Biochemist: How does a small binder grip a surface where greasy side chains lie among charged ones? It has to cover the former without stranding the latter. The target is the UPF0215 protein DRO36_06620 from Candidatus Bathyarchaeota.

Target sequence: MVKVLAVEDGSFKADFPLRRRGKNKAFLVCVLVEDFRVEEVFLSYVTVDGLDATKRLAEILKRIKKKLDVVLLASVAYAGFNLIDPIKIHEEFGFPVLVVNPKKPNEEAVKLALKKHFNDWEKRLKIIQKVGKSSPLKIGEDKTVYVYSFGLPPEEAEKLLRRLTVFGGRPEPLRVADLIARGLGFAC

Starting 68-residue minibinder: MDYSKLTPEEYVELMKELAREFSSSDGLLGPRGYQAFIEINKIIRDESLSPAERLERISELKAEALSQ

The predicted pose of the binder on its target:
Amino acid sequence: MVKVLAVEDGSFKADFPLRRRGKNKAFLVCVLVEDFRVEEVFLSYVTVDGLDATKRLAEILKRIKKKLDVVLLASVAYAGFNLIDPIKIHEEFGFPVLVVNPKKPNEEAVKLALKKHFNDWEKRLKIIQKVGKSSPLKIGEDKTVYVYSFGLPPEEAEKLLRRLTVFGGRPEPLRVADLIARGLGFAC
Amino acid sequence: MDYSKLTPEEYVELMKELAREFSSSDGLLGPRGYQAFIEINKIIRDESLSPAERLERISELKAEALSQ
């Protein structure tokens, strides 16, 4: 039985003013699945462009009494530039962490955006730099995702991600978490 | 239950229940379950519906999705 925690954010609208970063809340949605079956959905709140997303994820993980086979992140950046540090999560809990980004990161554009908008840009950039470079993985039909792996060898991460990907070129737990997170922003 | 006034916690619990209800035996949500989620969210947001109409429409979608 494969136990997965998938992590998505919700209610972050694309037209949020950049100058209002850090003033608004967004949802952090974590879906626990066992062999694709949804066992639990955890909800937390993170500050748009804040620094609390790693802490909020860690709080959810402390509530989970099961050994997880993987923590799946769709990005390092949540609710704007509120960064989840996958290395810190892996070191604290011992679970493998995979970041499965649907788009290739533009590292120079991210650095410029951080320097332009954040007094603490160096701190945020260090988290991004520690994550390193993604590996492209062709997954599903003509879809490429960009993978960072912590606590799993590259071949094992690839096998796991292919096992978890059934529809739409995304790991199923992330697809369900995204569906719930997006719906939350419309309903609430 | 007035689906137009769900708290975030109530919404998440509802979505958990729907994900489990619409899943195949292997736990996969599938294209039909995914579409049912989309349609239920449209009904929840539809301000032209009464609470009774929302309940009826959601019940019909659940029955339709499960019968196929």

Structural biologist: All structures and binding outcomes here are computed, not measured. The binder's first helix lies against the target's strands, while a loop and the second helix meet the target from Val166 to Phe186.

Biochemist: Changes always go into the binder, starting from the running best. What about isoleucine in place of Gly27 and tyrosine in place of Pro31?

Structural biologist: Predicted affinity decreases sharply. Ile27, in the loop, reaches target Val166, but binder Leu28 loses that contact. Tyr31 only grazes target Phe167, where proline rested.

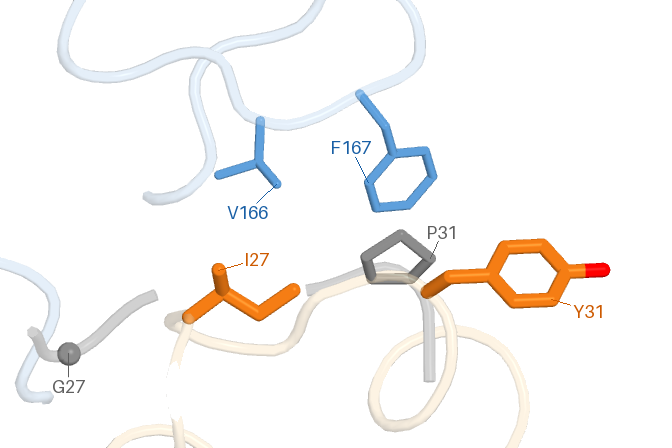
Isoleucine in place of Gly27 and tyrosine in place of Pro31 near target Val166 and Phe167, with the old binder overlaid on the new pose; old side chains are gray, new ones orange and target residues blue. Dashes in these pictures mark polar contacts in a single prediction; the description keeps to bonds found in a majority of the models.

Biochemist: Glutamate in place of Gly30, with alanine in place of Tyr34?

Structural biologist: That is expected to hurt. Glu30 meets target Phe167, but alanine hardly reaches target Arg175 and Leu179, which the second helix's tyrosine covered. Losing that broad ring plausibly contributes.

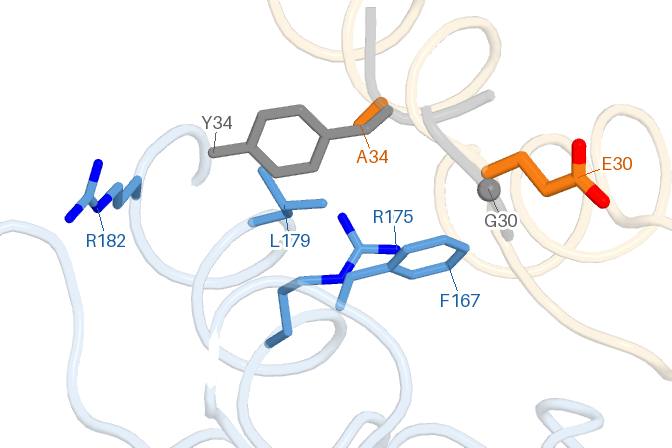
Alanine in place of Tyr34 and glutamate in place of Gly30, with target Phe167, Arg175 and Leu179.

Biochemist: Serine in place of Pro8, arginine in place of Leu28 and methionine in place of Phe37?

Structural biologist: This variant is more likely to bind, by the model, and becomes the running best. Ser8 keeps target Phe27 but loses Cys188; Met37 still covers target Leu179. Arg28 retains target Phe36 and Val166, probably through its hydrocarbon stem, while binder Tyr34 picks up target Phe167. No single change can take the credit.

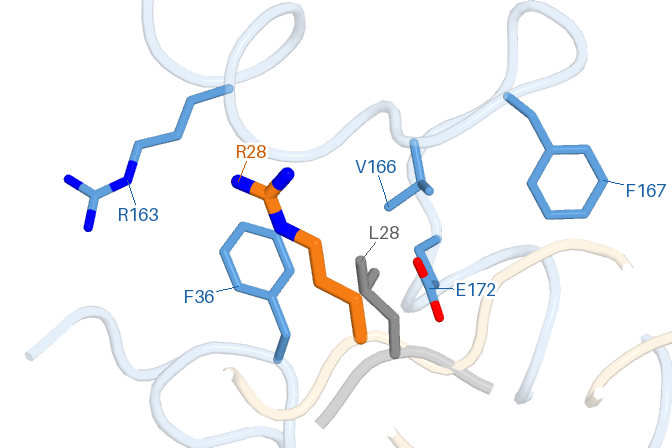
Arginine in place of Leu28, with target Phe36, Val166, Phe167 and Glu172.

Biochemist: Proline in place of Ser8, alanine in place of Val12 and glutamine in place of Arg20?

Structural biologist: Predicted affinity is essentially unchanged, so the running best stays. Along the first helix, Pro8 regains target Cys188, Ala12 loses target Leu184, and Gln20 gives up a salt bridge to target Glu39. Gains and losses may cancel.

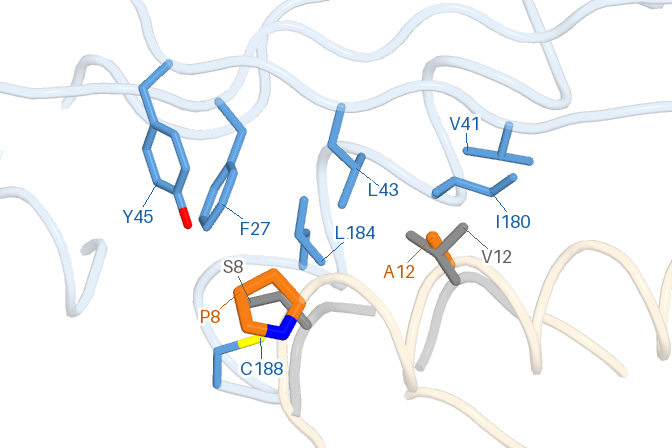
Proline in place of Ser8 and alanine in place of Val12, with target Phe27, Val41, Leu43, Leu184 and Cys188.

Biochemist: Valine in place of Ala19 and alanine in place of Ile58?

Structural biologist: The pair is expected to help, and both carry forward. Val19 meets target Val38 as alanine did, perhaps filling the space better. Position 58, in the third helix, has no lasting target contact either way. Binder Arg20 loses its salt bridge, so that seems dispensable.

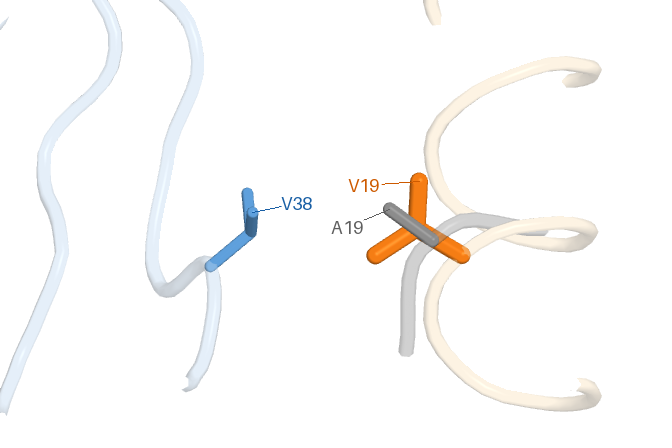
Valine in place of Ala19, with target Val38.

Biochemist: Alanine in place of Val12, glutamine in place of Arg20 and aspartate in place of Gly30?

Structural biologist: By the model, binding is much less likely. Ala12 loses target Val41, and Asp30 finds no steady partner. Binder Ser25 loses its backbone hydrogen bond to target Arg37, and binder Tyr34 leaves target Phe167.

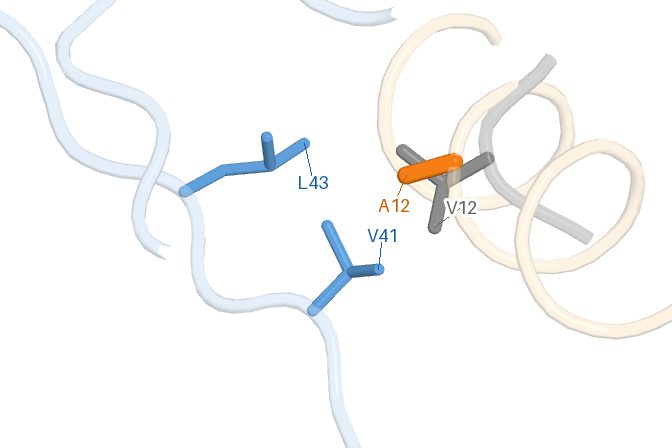
Alanine in place of Val12, with target Val41 and Leu43.

Biochemist: And just glutamine in place of Arg20 with aspartate in place of Gly30?

Structural biologist: Predicted affinity again decreases steeply. Gln20 hydrogen-bonds to the backbone of target Val38, but the same Ser25 and Tyr34 contacts vanish. Keeping Val12 is no rescue.

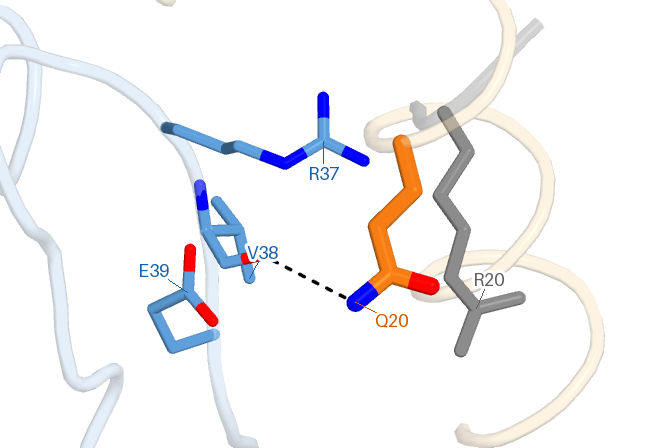
Glutamine in place of Arg20, with target Arg37, Val38 and Glu39.

Biochemist: Alanine in place of Val12 with aspartate in place of Gly30?

Structural biologist: This is expected to hurt badly. The binder shifts, and Ala12 leaves target Val41 and Leu43. Asp30 is common to these setbacks, though never tried alone. I suspect the loop needs glycine's backbone freedom, or dislikes an acid near target Glu172.

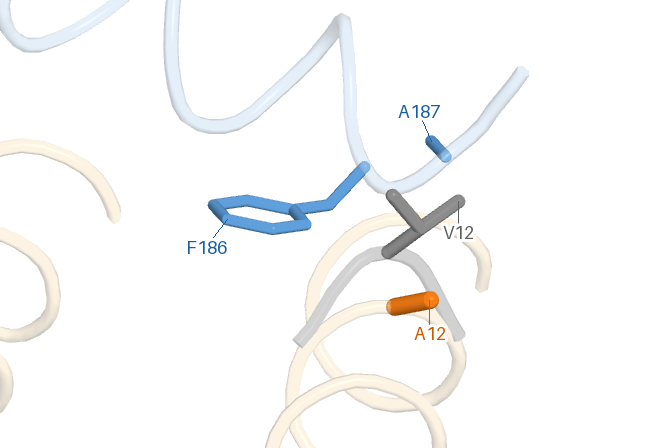
Alanine in place of Val12, with target Phe186 and Ala187 and the old binder overlaid on the new pose.

Biochemist: Alanine in place of Val19 and methionine in place of Leu29?

Structural biologist: The variant is far less likely to bind, by the model. Met29 gains a backbone hydrogen bond to target Glu172, but Ala19 loses target Val38. That fits a preference for valine at 19, without isolating it.

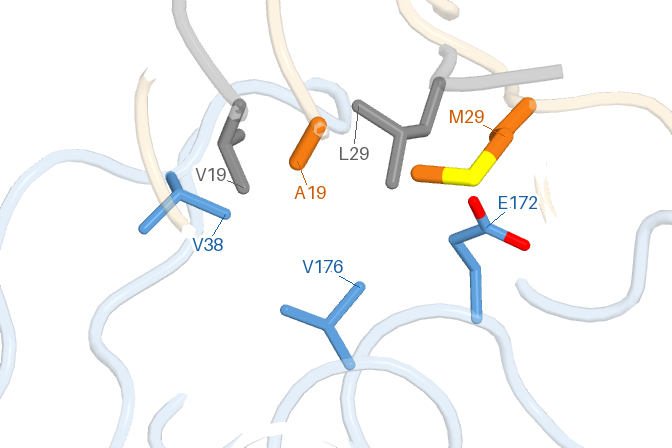
Methionine in place of Leu29 and alanine in place of Val19, with target Val38, Glu172 and Val176.

Biochemist: Alanine in place of Val12, with aspartate in place of both Ser24 and Gly30?

Structural biologist: A large decrease in predicted affinity follows. Neither loop aspartate finds a steady partner, Ala12 loses target Val41, and binder Ser25 again releases target Arg37.

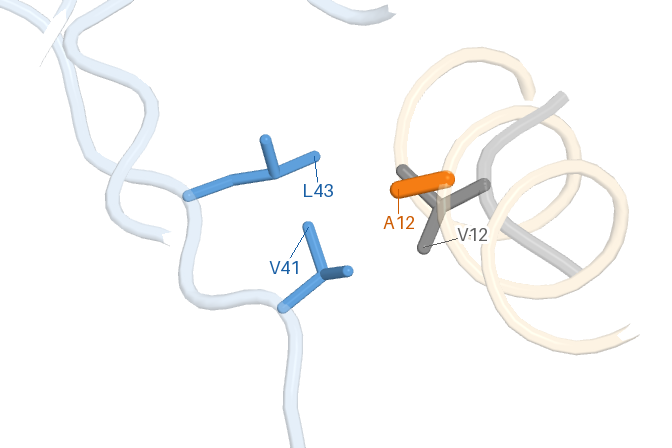
Alanine in place of Val12, with target Val41 and Leu43.

Biochemist: Isoleucine in place of Val12 and glutamate in place of Gly27?

Structural biologist: Binding becomes much less likely, by the model, with no reliable placement to inspect. Isoleucine might crowd target Val41 and Leu43, or replacing glycine might strain the loop.

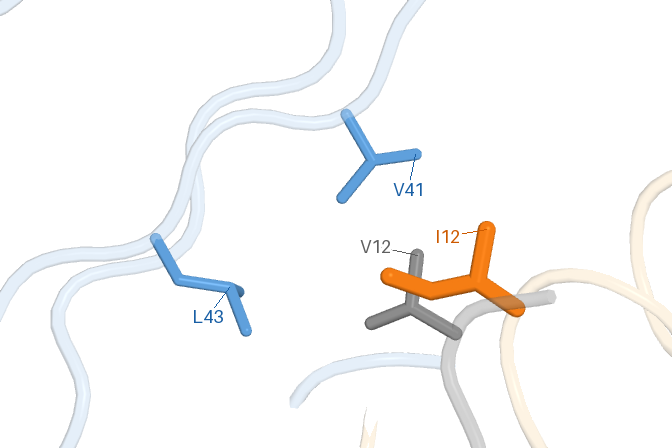
Isoleucine in place of Val12, overlaid on the earlier design's pose, with target Val41 and Leu43.

Biochemist: Phenylalanine in place of Met15, threonine in place of Ser25 and glutamate in place of Arg45?

Structural biologist: Predicted affinity decreases. Phe15 adds packing against target Leu179 and Ile180, but binder Tyr11 loses Ile180. Thr25 preserves the backbone bond. Glu45 loses arginine's hydrogen bond to the backbone of target Arg182, presumably because a carboxylate cannot donate one.

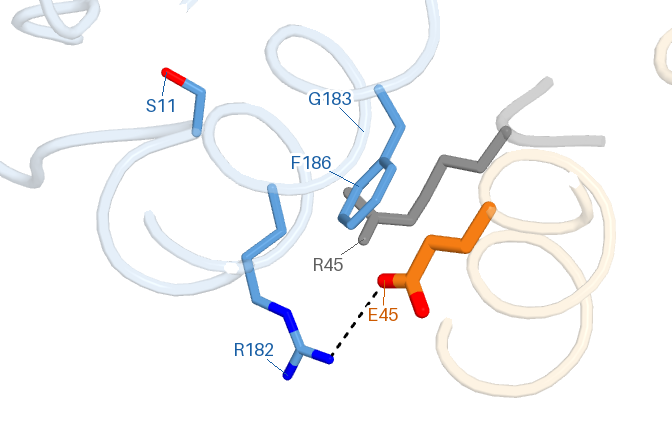
Glutamate in place of Arg45, with target Ser11, Arg182, Gly183 and Phe186.

Biochemist: Isoleucine in place of Leu6, methionine in place of Tyr34 and serine in place of Asn41?

Structural biologist: These are expected to hurt greatly, and the binder's position becomes uncertain. Leu6 was peripheral, but Tyr34 spanned target Phe167, Arg175, Val176 and Leu179 and hydrogen-bonded to Glu172. Asn41 bonded to the backbone of target Leu179. Methionine lacks the ring and hydroxyl, and serine may be too short.

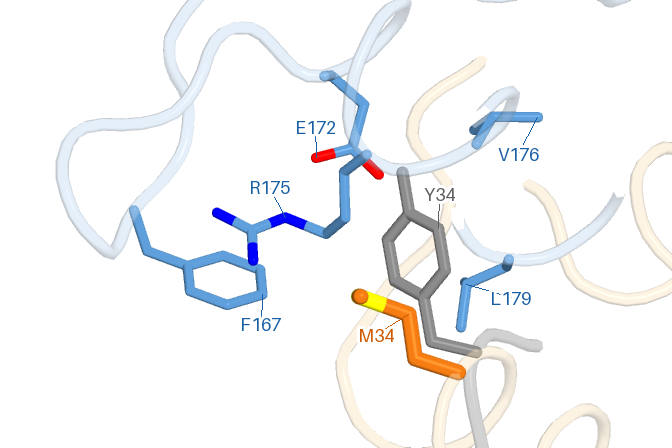
Methionine in place of Tyr34, with target Phe167, Glu172, Arg175, Val176 and Leu179.

Biochemist: Asparagine in place of Val12, aspartate in place of Ser24 and leucine in place of Arg28?

Structural biologist: Predicted affinity decreases greatly. Leu28 keeps target Phe36 and Val166, and Asp24 has no steady contact. Asn12 loses target Leu43; a polar amide probably suits that greasy patch poorly.

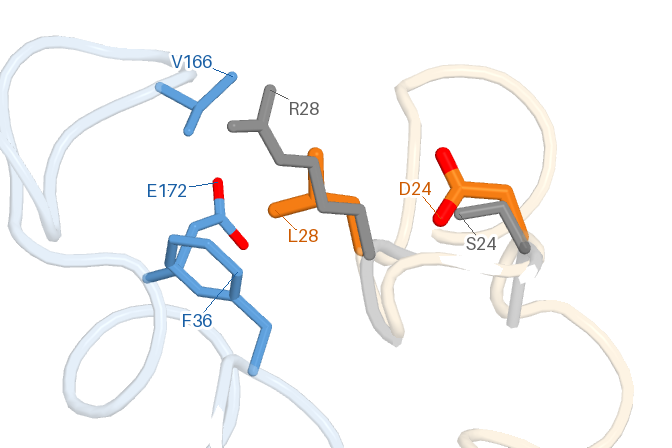
Leucine in place of Arg28 and aspartate in place of Ser24, with target Phe36, Val166 and Glu172.

Biochemist: Tryptophan in place of Leu6, isoleucine in place of Thr7 and methionine in place of Arg28?

Structural biologist: The model makes this less likely to bind. Trp6 and Ile7 settle on nothing, and Met28 keeps arginine's packing partners. The contacts don't explain the decline.

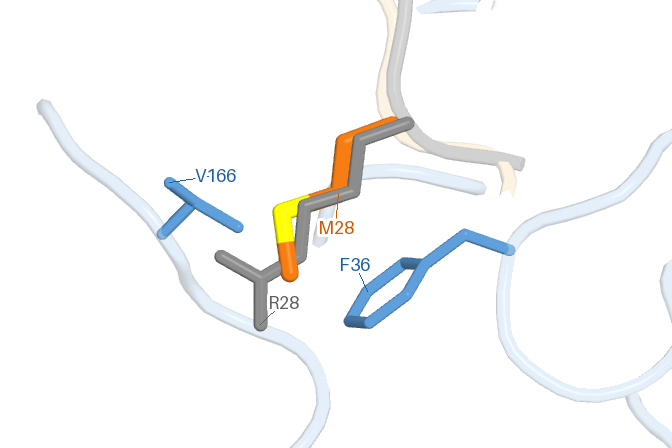
Methionine in place of Arg28, with target Phe36 and Val166.

Biochemist: Glutamate in place of Ser23, alanine in place of Ser25 and methionine in place of Arg28?

Structural biologist: Expect this to hurt severely; no dependable binding arrangement emerges. Ser25 bonded to target Arg37 through its backbone, which alanine retains, so altered loop shape or charge is only a guess.

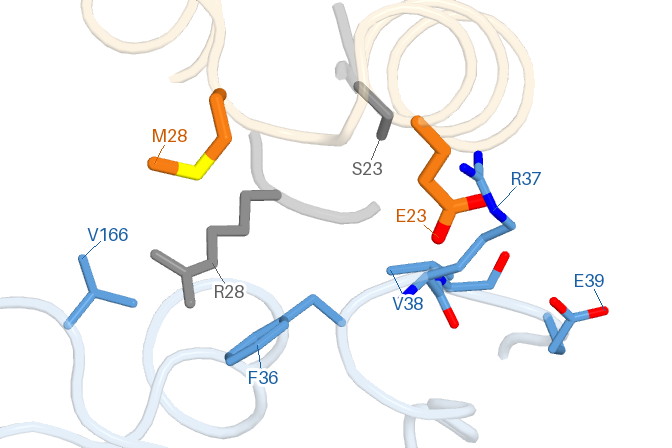
Methionine in place of Arg28 and glutamate in place of Ser23, overlaid on the earlier design's pose, with target Phe36, Arg37, Glu39 and Val166.

Biochemist: Alanine in place of Leu6, phenylalanine in place of Leu29 and arginine in place of Glu47?

Structural biologist: Predicted affinity decreases by a wide margin. None of these loop positions gains a firm contact, and binder Ser25 loses target Arg37. The bulky Phe29 may distort its loop.

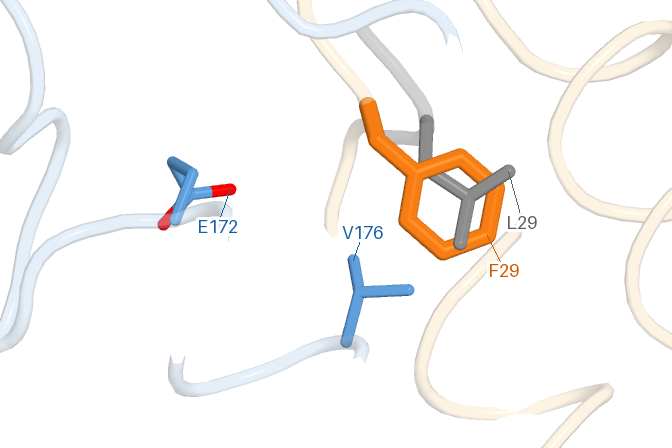
Phenylalanine in place of Leu29, with target Glu172 and Val176.

Biochemist: Proline in place of Ser8, arginine in place of Tyr11 and asparagine in place of Ile38?

Structural biologist: Together they are expected to help, giving a new running best. Pro8 stays on target Phe27. Arg11 trades tyrosine's hydrogen bonds to the target backbone at Leu179 and Ile180 for one at Leu184. Asn38 swaps packing on target Leu179 for a hydrogen bond to Arg182, and binder Tyr3 bonds to the backbone of target Gly183. Polar groups may suit this end of the target's helix.

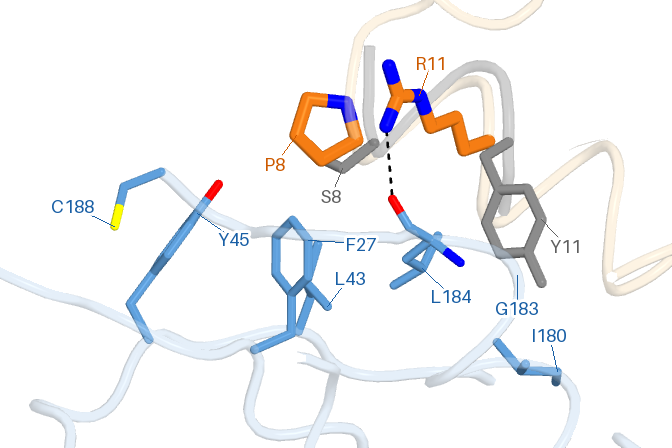
Arginine in place of Tyr11 and proline in place of Ser8, with target Phe27, Ile180, Gly183 and Leu184.

Biochemist: Which design is best overall?

Structural biologist: That one, with a confidently modelled interface and far higher predicted affinity than the start. It carries Arg11, Val19, Arg28, Met37, Asn38 and Ala58.

Final sequence: MDYSKLTPEERVELMKELVREFSSSDGRLGPRGYQAMNEINKIIRDESLSPAERLERASELKAEALSQ

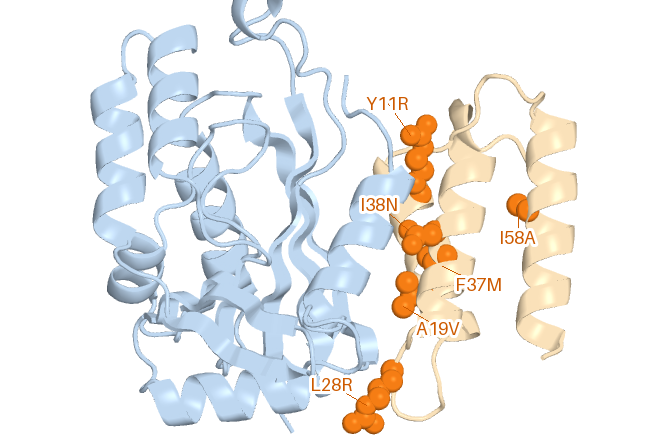
The final complex, target pale blue and binder pale orange, with side chains that differ from the start as orange spheres.

Biochemist: So what does this target want?

Structural biologist: The predictions favor compact nonpolar side chains on the binder's first helix: Val12 against target Val41, Leu43 and Leu184, and Val19, now against target Val176 and Ile180, with Met15 alongside. On the second helix they favor aromatic Tyr34 across target Phe167, Arg175 and Leu179, with Met37 also covering Leu179. Binder Arg11, Asn38, Asn41 and Arg45 supply hydrogen bonds along the target from Leu179 to Leu184.

In the binder's loop, they favor Arg28 against target Phe36 and Val166, glycines at 27 and 30, and backbone bonds to target Arg37 and Glu172. They disfavor added acids or bulky rings in that loop, a polar residue at 12, and losing Tyr34. Because every change came with others, these preferences remain inferences.